User: The target is a DUF222 domain-containing protein from Gordonia.

Target sequence: MSIESVGPGADSAAGGDDSGRFDSTSDAVQSDWATGVPLGLLGGVDPAAPEGSDTVDVLEGLTRLRCGEAFVAWARYQSIGVLYDRLVVERAASDGLIVDGFSDAAARISGVFAVSRSQAERMIDEAIVLRDDLPQVFGCLREGIVSVEQARLVISRTDLVRGPGTPPEVVAAVDEQ

Starting minibinder: SQYEEDLKDLIEGLMEIGFPKALRDPDPSEEALREVHRRMRAVVNELIDDPELRAEAIREVDRQYEEALRELRAR

A model of the two together, with the target as the first chain:
Amino acid sequence: MSIESVGPGADSAAGGDDSGRFDSTSDAVQSDWATGVPLGLLGGVDPAAPEGSDTVDVLEGLTRLRCGEAFVAWARYQSIGVLYDRLVVERAASDGLIVDGFSDAAARISGVFAVSRSQAERMIDEAIVLRDDLPQVFGCLREGIVSVEQARLVISRTDLVRGPGTPPEVVAAVDEQ
Amino acid sequence: SQYEEDLKDLIEGLMEIGFPKALRDPDPSEEALREVHRRMRAVVNELIDDPELRAEAIREVDRQYEEALRELRAR
């Protein structure tokens, strides 16, 4: 028995009901993405053996994967927005003086996704732009109406219009034309 | 201007996914097409402030919606 498999919520509290089955794995909830994706979501294409499906079905499966990637990206941006609110916005309101909340959030996201600090910062910025400035595009991302690539393109193409300011150091150092 | 052309190209690119996706549903419906149509119009309003450019983009969204609706009804 891999993990306290007597049923949900039997972690570490289990007595001897499944004695002889041991699982030294932590009580943490695990996601089994490799075996947990229902084939119905992929149009019946087995991701481990796509050669068993005809071309039309493989193409439909790829379309469904694009929608799945969009939803996962939306969920990721949604969760990053919650972290931003908690670690940046709420901390600034109550503490303000000790730790740069944005740097803290970026460090945690960098660790979670195993990406650079600068990539984590960009992920936070994108999440906030989508949520606060582009909510209609963000809703389309959730529904798979736009792809992750298209959402990022919209962010990039509208960046100058939305006007994130030039960093003060850069403004002061750049000659005025 | 180049910015205006870039926005038109962007909107056209967004529509290439939305309406075909609704038409590929195993049981496609006019309600699904209407929802994509509504969302694409909302995206245009979100992205484009210039009234003339916005109206032009809306006409293109509406044109593609009508085409997708005609294709659905012909099935």

Advisor: Every structure and outcome here reflects a computational prediction rather than a laboratory measurement.

User: What does L14I/I17F/R39K do to the binder?

Advisor: It is predicted to be advantageous and becomes the reference. In the binder's first helix, Phe17 keeps isoleucine's contacts with target Arg66 and Ile145, exchanging Gln150 for Thr63 and Cys67, while Ile14 trades target Gln150 for Ile145. In its second helix, Lys39 meets target Cys140 as arginine did. The ring may cover its patch better, but no mutation earns individual credit.

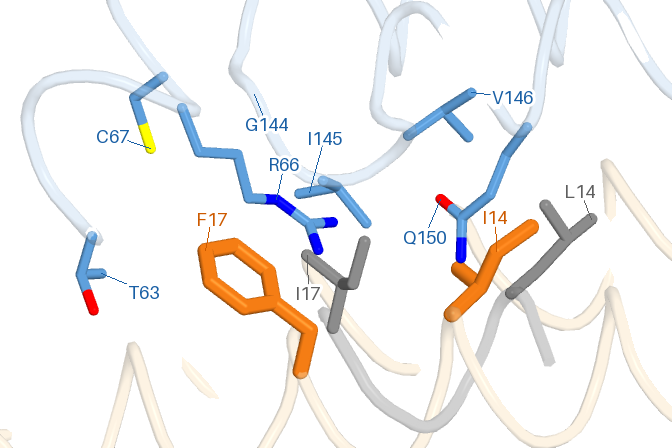
I17F and L14I near target Thr63, Arg66, Cys67 and Ile145, with old side chains gray, new ones orange and target residues blue. These views use one predicted model apiece and draw its polar contacts as dashes; the text goes by what most predictions agree on, which may be fewer bonds.

User: What about L10M/K39S/E46Q?

Advisor: This candidate is predicted to be severely damaging and cannot be placed reliably. In the reference, binder Leu10 touches target Leu153 and Val154, and binder Glu46 hydrogen-bonds to the backbone of target Gln136 and Val137. Neutral glutamine might weaken those bonds, though any of the mutations could contribute.

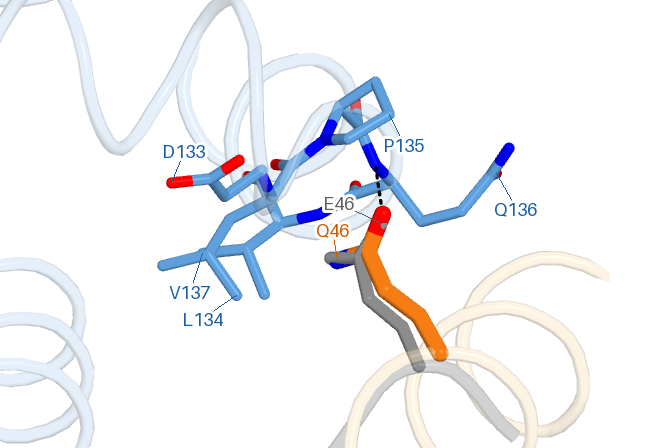
E46Q near target Leu134, Pro135, Gln136 and Val137.

User: And L10W/V36F/A42D?

Advisor: That is predicted to be highly damaging. Binder Trp10 leaves target Leu153 and reaches Val137 and Val146, Phe36 leans more on target Ile145, and Asp42 stays against target Gln136. The binder shifts, separating its Phe17 from target Cys67 and its Val43 from target Val137. Added bulk may unseat it.

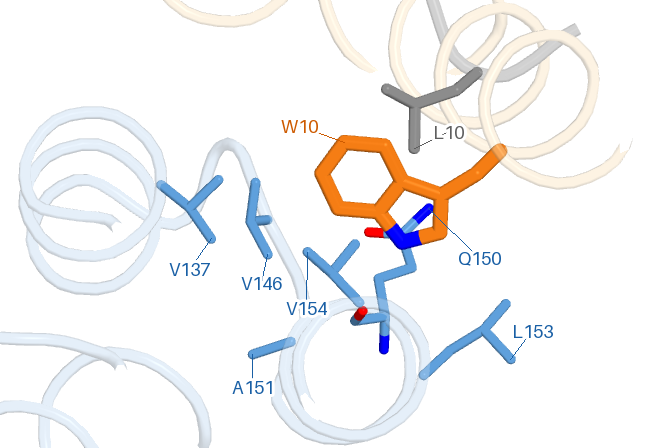
L10W among target Val137, Val146, Gln150 and Val154.

User: How does K39W fare alone?

Advisor: It is predicted to be strongly damaging. Binder Lys39 rests on target Cys140, whereas tryptophan yields no dependable arrangement. A rigid, uncharged ring may be a poor substitute for a flexible, charged chain.

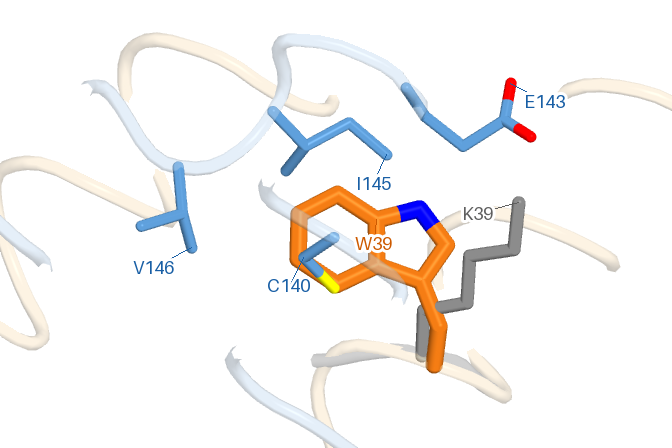
K39W overlaid on the reference pose, near target Cys140 and Glu143.

User: And K39I?

Advisor: Isoleucine is also predicted to be strongly damaging. It contacts target Ile145 instead of Cys140, and binder Ile14, Lys21 and Val43 lose packing. Both replacements remove a positive charge near target Glu143, suggesting that this charge matters.

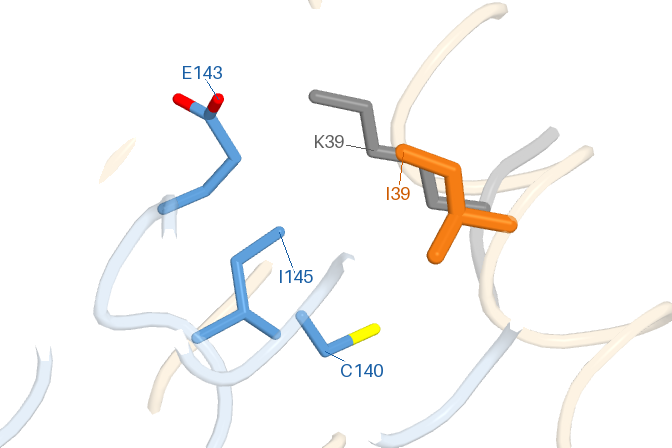
K39I beside target Cys140, Glu143 and Ile145.

User: What happens with F17D?

Advisor: The mutation is predicted to be damaging. Binder Asp17 forms a salt bridge with target Arg66 but gives up the ring's packing across Thr63, Arg66, Cys67 and Ile145. The charge pair apparently cannot replace that broad surface.

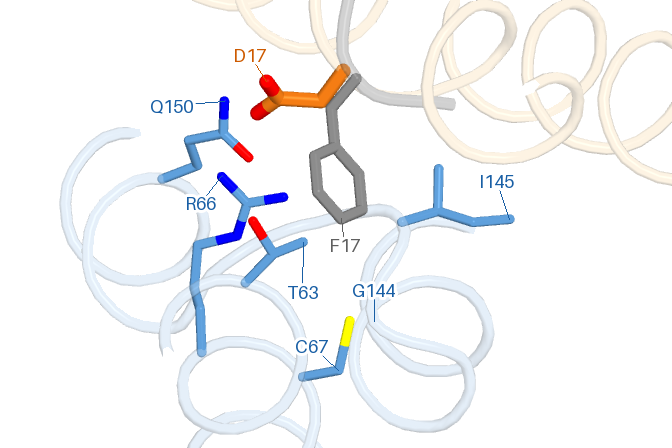
F17D facing target Thr63, Arg66, Cys67 and Ile145.

User: What does E46N do?

Advisor: It is predicted to be severely damaging, leaving the binder's placement uncertain. Binder Glu46 reaches the backbone of target Gln136 and Val137 near the start of a helix, where exposed NH groups suit a negative charge. Asparagine probably lacks the necessary reach, charge or both.

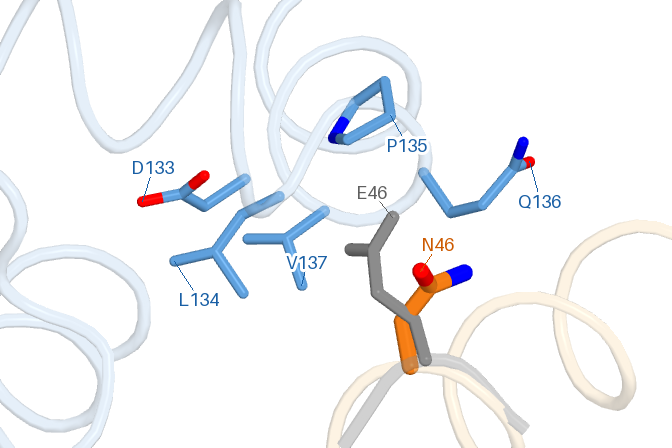
E46N overlaid on the reference pose, near target Gln136 and Val137.

User: How about K39R/M40L/E46D?

Advisor: Together they are predicted to be highly damaging, and no trustworthy complex emerges. The starting binder already had Arg39, and its Met40 only grazes target Cys140 and Ile145 in the reference. Suspicion therefore falls on aspartate's shorter reach, although this candidate does not isolate it.

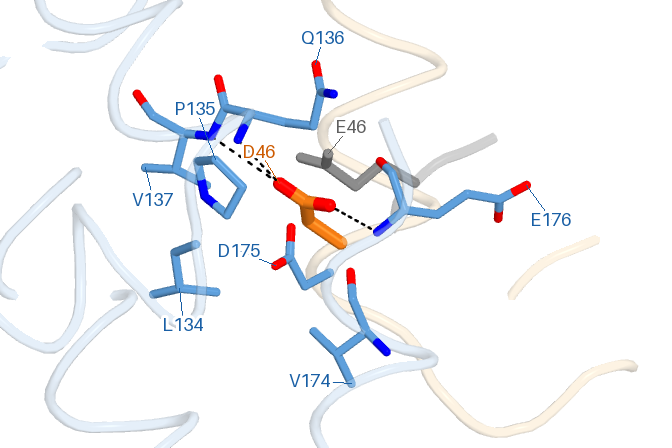
E46D with target Leu134, Pro135, Gln136 and Val137.

User: And I14M/F17L/E46W?

Advisor: This set is predicted to be very damaging, with no reliable geometry to inspect. It alters the binder's packing around target Ile145 and removes the carboxylate that bonds to the target backbone, plausibly loosening both binder helices.

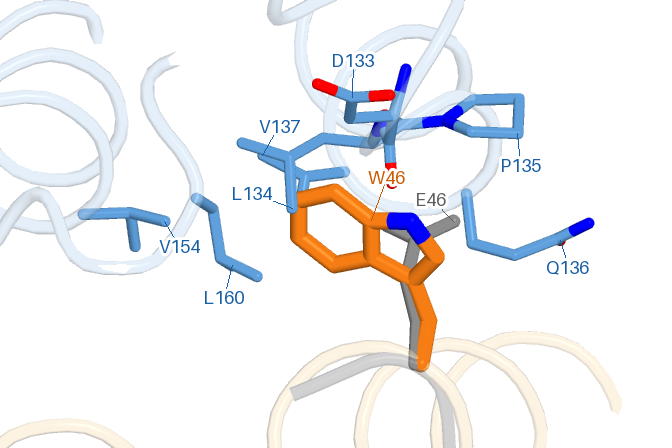
E46W superimposed on the reference pose, near target Pro135, Gln136 and Val137.

User: What comes of I14L/K39F/V43I?

Advisor: It is predicted to be strongly damaging, and the new contacts are unclear. Binder Leu14 restores the starting residue, Phe39 removes the charge, and Ile43 enlarges a valine lying against target Gln136 and Val137. Charge loss would fit the earlier results, but crowding is also possible.

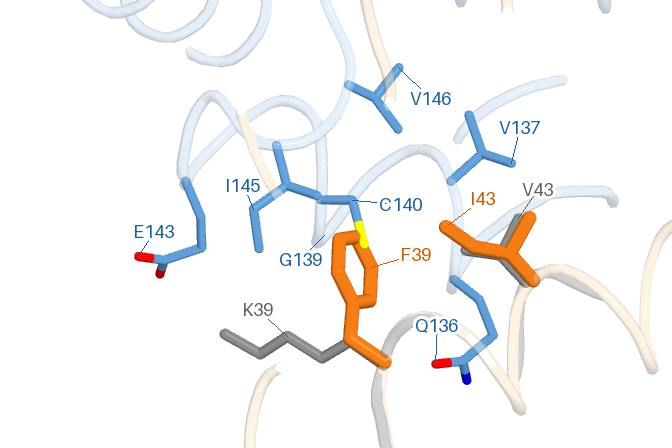
K39F and V43I overlaid on the reference pose, near target Gln136, Val137, Cys140 and Glu143.

User: What about H37R?

Advisor: It is predicted to be tolerated, about level with the reference, and is not carried forward. Neither histidine nor arginine at this second-helix position touches the target consistently, which may explain the indifference despite some new contacts elsewhere.

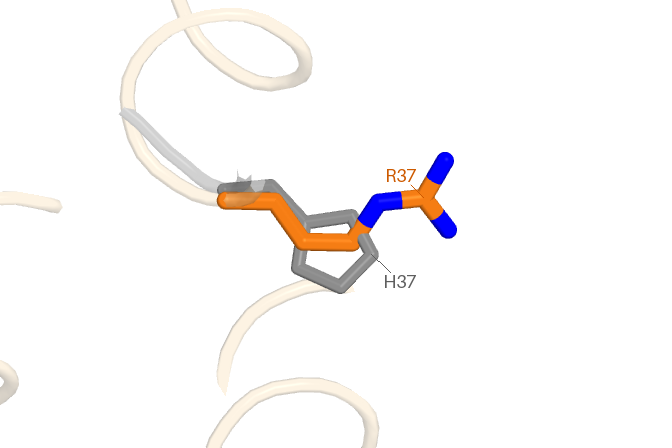
H37R with the old binder laid onto the new pose and no target residue close enough to draw.

User: And L10F/M40F/E46D?

Advisor: The combination is predicted to be severely damaging, with no convincing placement. Rings replace binder Leu10, beside target Leu153 and Val154, and the peripheral Met40, while the backbone-bonding acid shortens. Bulk, lost reach or both could be responsible.

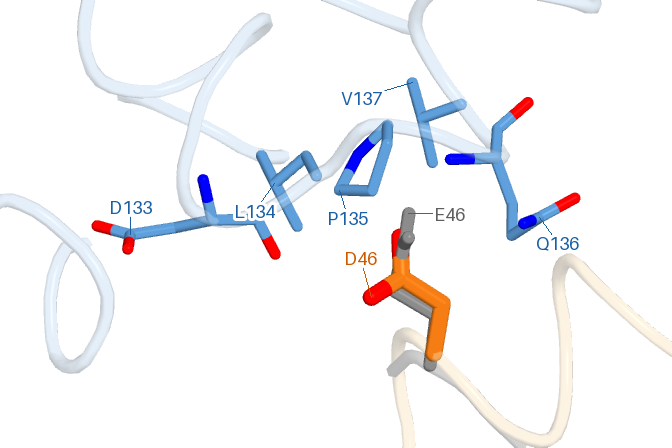
E46D superimposed on the reference pose, beside target Gln136 and Val137.

User: How does Y3R fare?

Advisor: It is predicted to be advantageous, making this the new reference. Early in the binder's first helix, Tyr3 contacts target Arg157. Arginine keeps that contact, reaches target Thr158 and forms a salt bridge with Asp159, a charge match that likely helps. Binder Leu7 also gains packing against target Arg157 and Thr158.

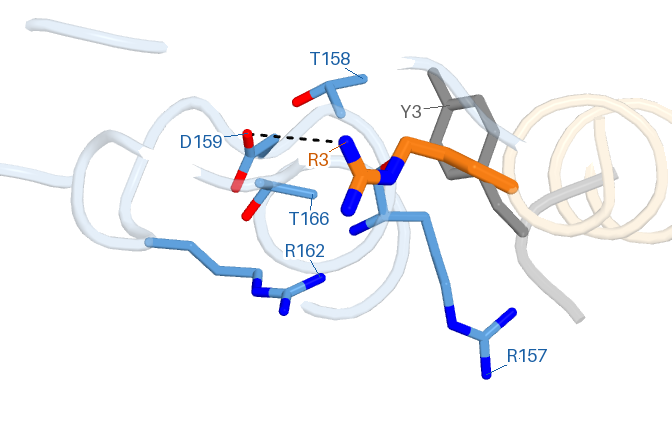
Y3R near target Arg157, Thr158 and Asp159, with the old binder laid onto the new pose.

User: What does M40G do?

Advisor: Glycine is predicted to be advantageous and joins the reference. Binder Met40 only brushes target Ile145, and Gly40 has no persistent contact. Binder Lys21 gains a hydrogen bond to the backbone of target Glu143. Glycine usually destabilizes helices, and these contacts do not clearly explain the gain.

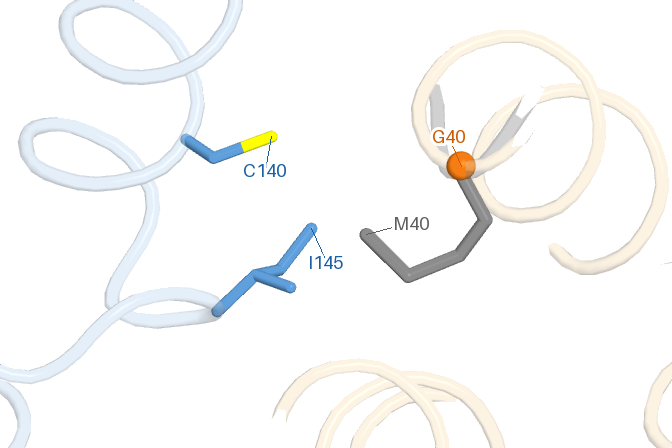
M40G near target Cys140 and Ile145.

User: And D6W?

Advisor: It is predicted to be tolerated, with little net change, so the reference keeps Asp6. Tryptophan gives up this first-helix residue's salt bridge with target Arg157 but lies against both Arg157 and Leu153. Binder Leu10 meanwhile loses target Leu153 and Val154, so gains and losses may cancel.

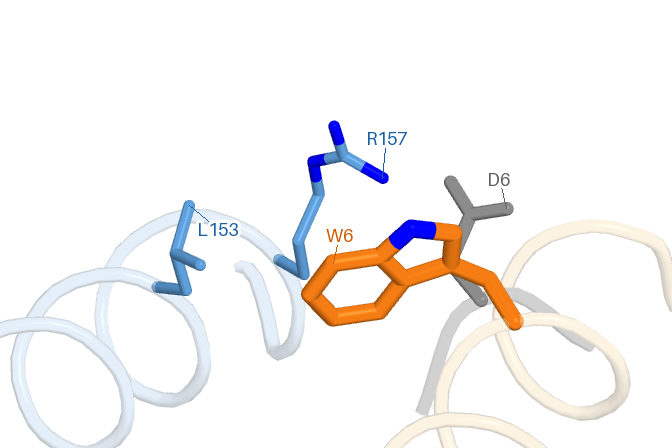
D6W beside target Leu153 and Arg157.

User: Which design is best overall?

Advisor: The one carrying Y3R/L14I/I17F/R39K/M40G, which is predicted to be far better than the start and has a confidently modelled interface.

Its sequence: SQREEDLKDLIEGIMEFGFPKALRDPDPSEEALREVHRKGRAVVNELIDDPELRAEAIREVDRQYEEALRELRAR

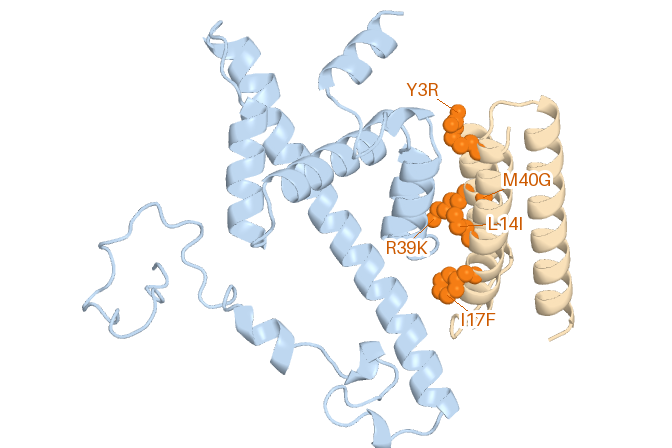
The final complex, with the target pale blue, the binder pale orange and side chains that differ from the start as orange spheres.

User: What does this target want from a binder?

Advisor: On the binder's first helix, the predictions favor hydrophobic packing: Leu10 against target Leu153 and Val154, Ile14 against target Ile145 and Val146, and aromatic Phe17 across target Thr63, Arg66 and Cys67. They also favor a positive residue 3 opposite target Asp159.

On the second helix, they favor Glu46 bonding to the target backbone at Gln136 and Val137, compact Val43 alongside it, and Lys39, which pairs with target Glu143 in the final model. Glycine is preferred to methionine at binder position 40, while positions 6 and 37 show some latitude.

They disfavor aspartate at binder position 17, hydrophobic replacements at 39 and every candidate lacking Glu46. Aromatics at position 10 also look risky, though they appear only alongside other mutations.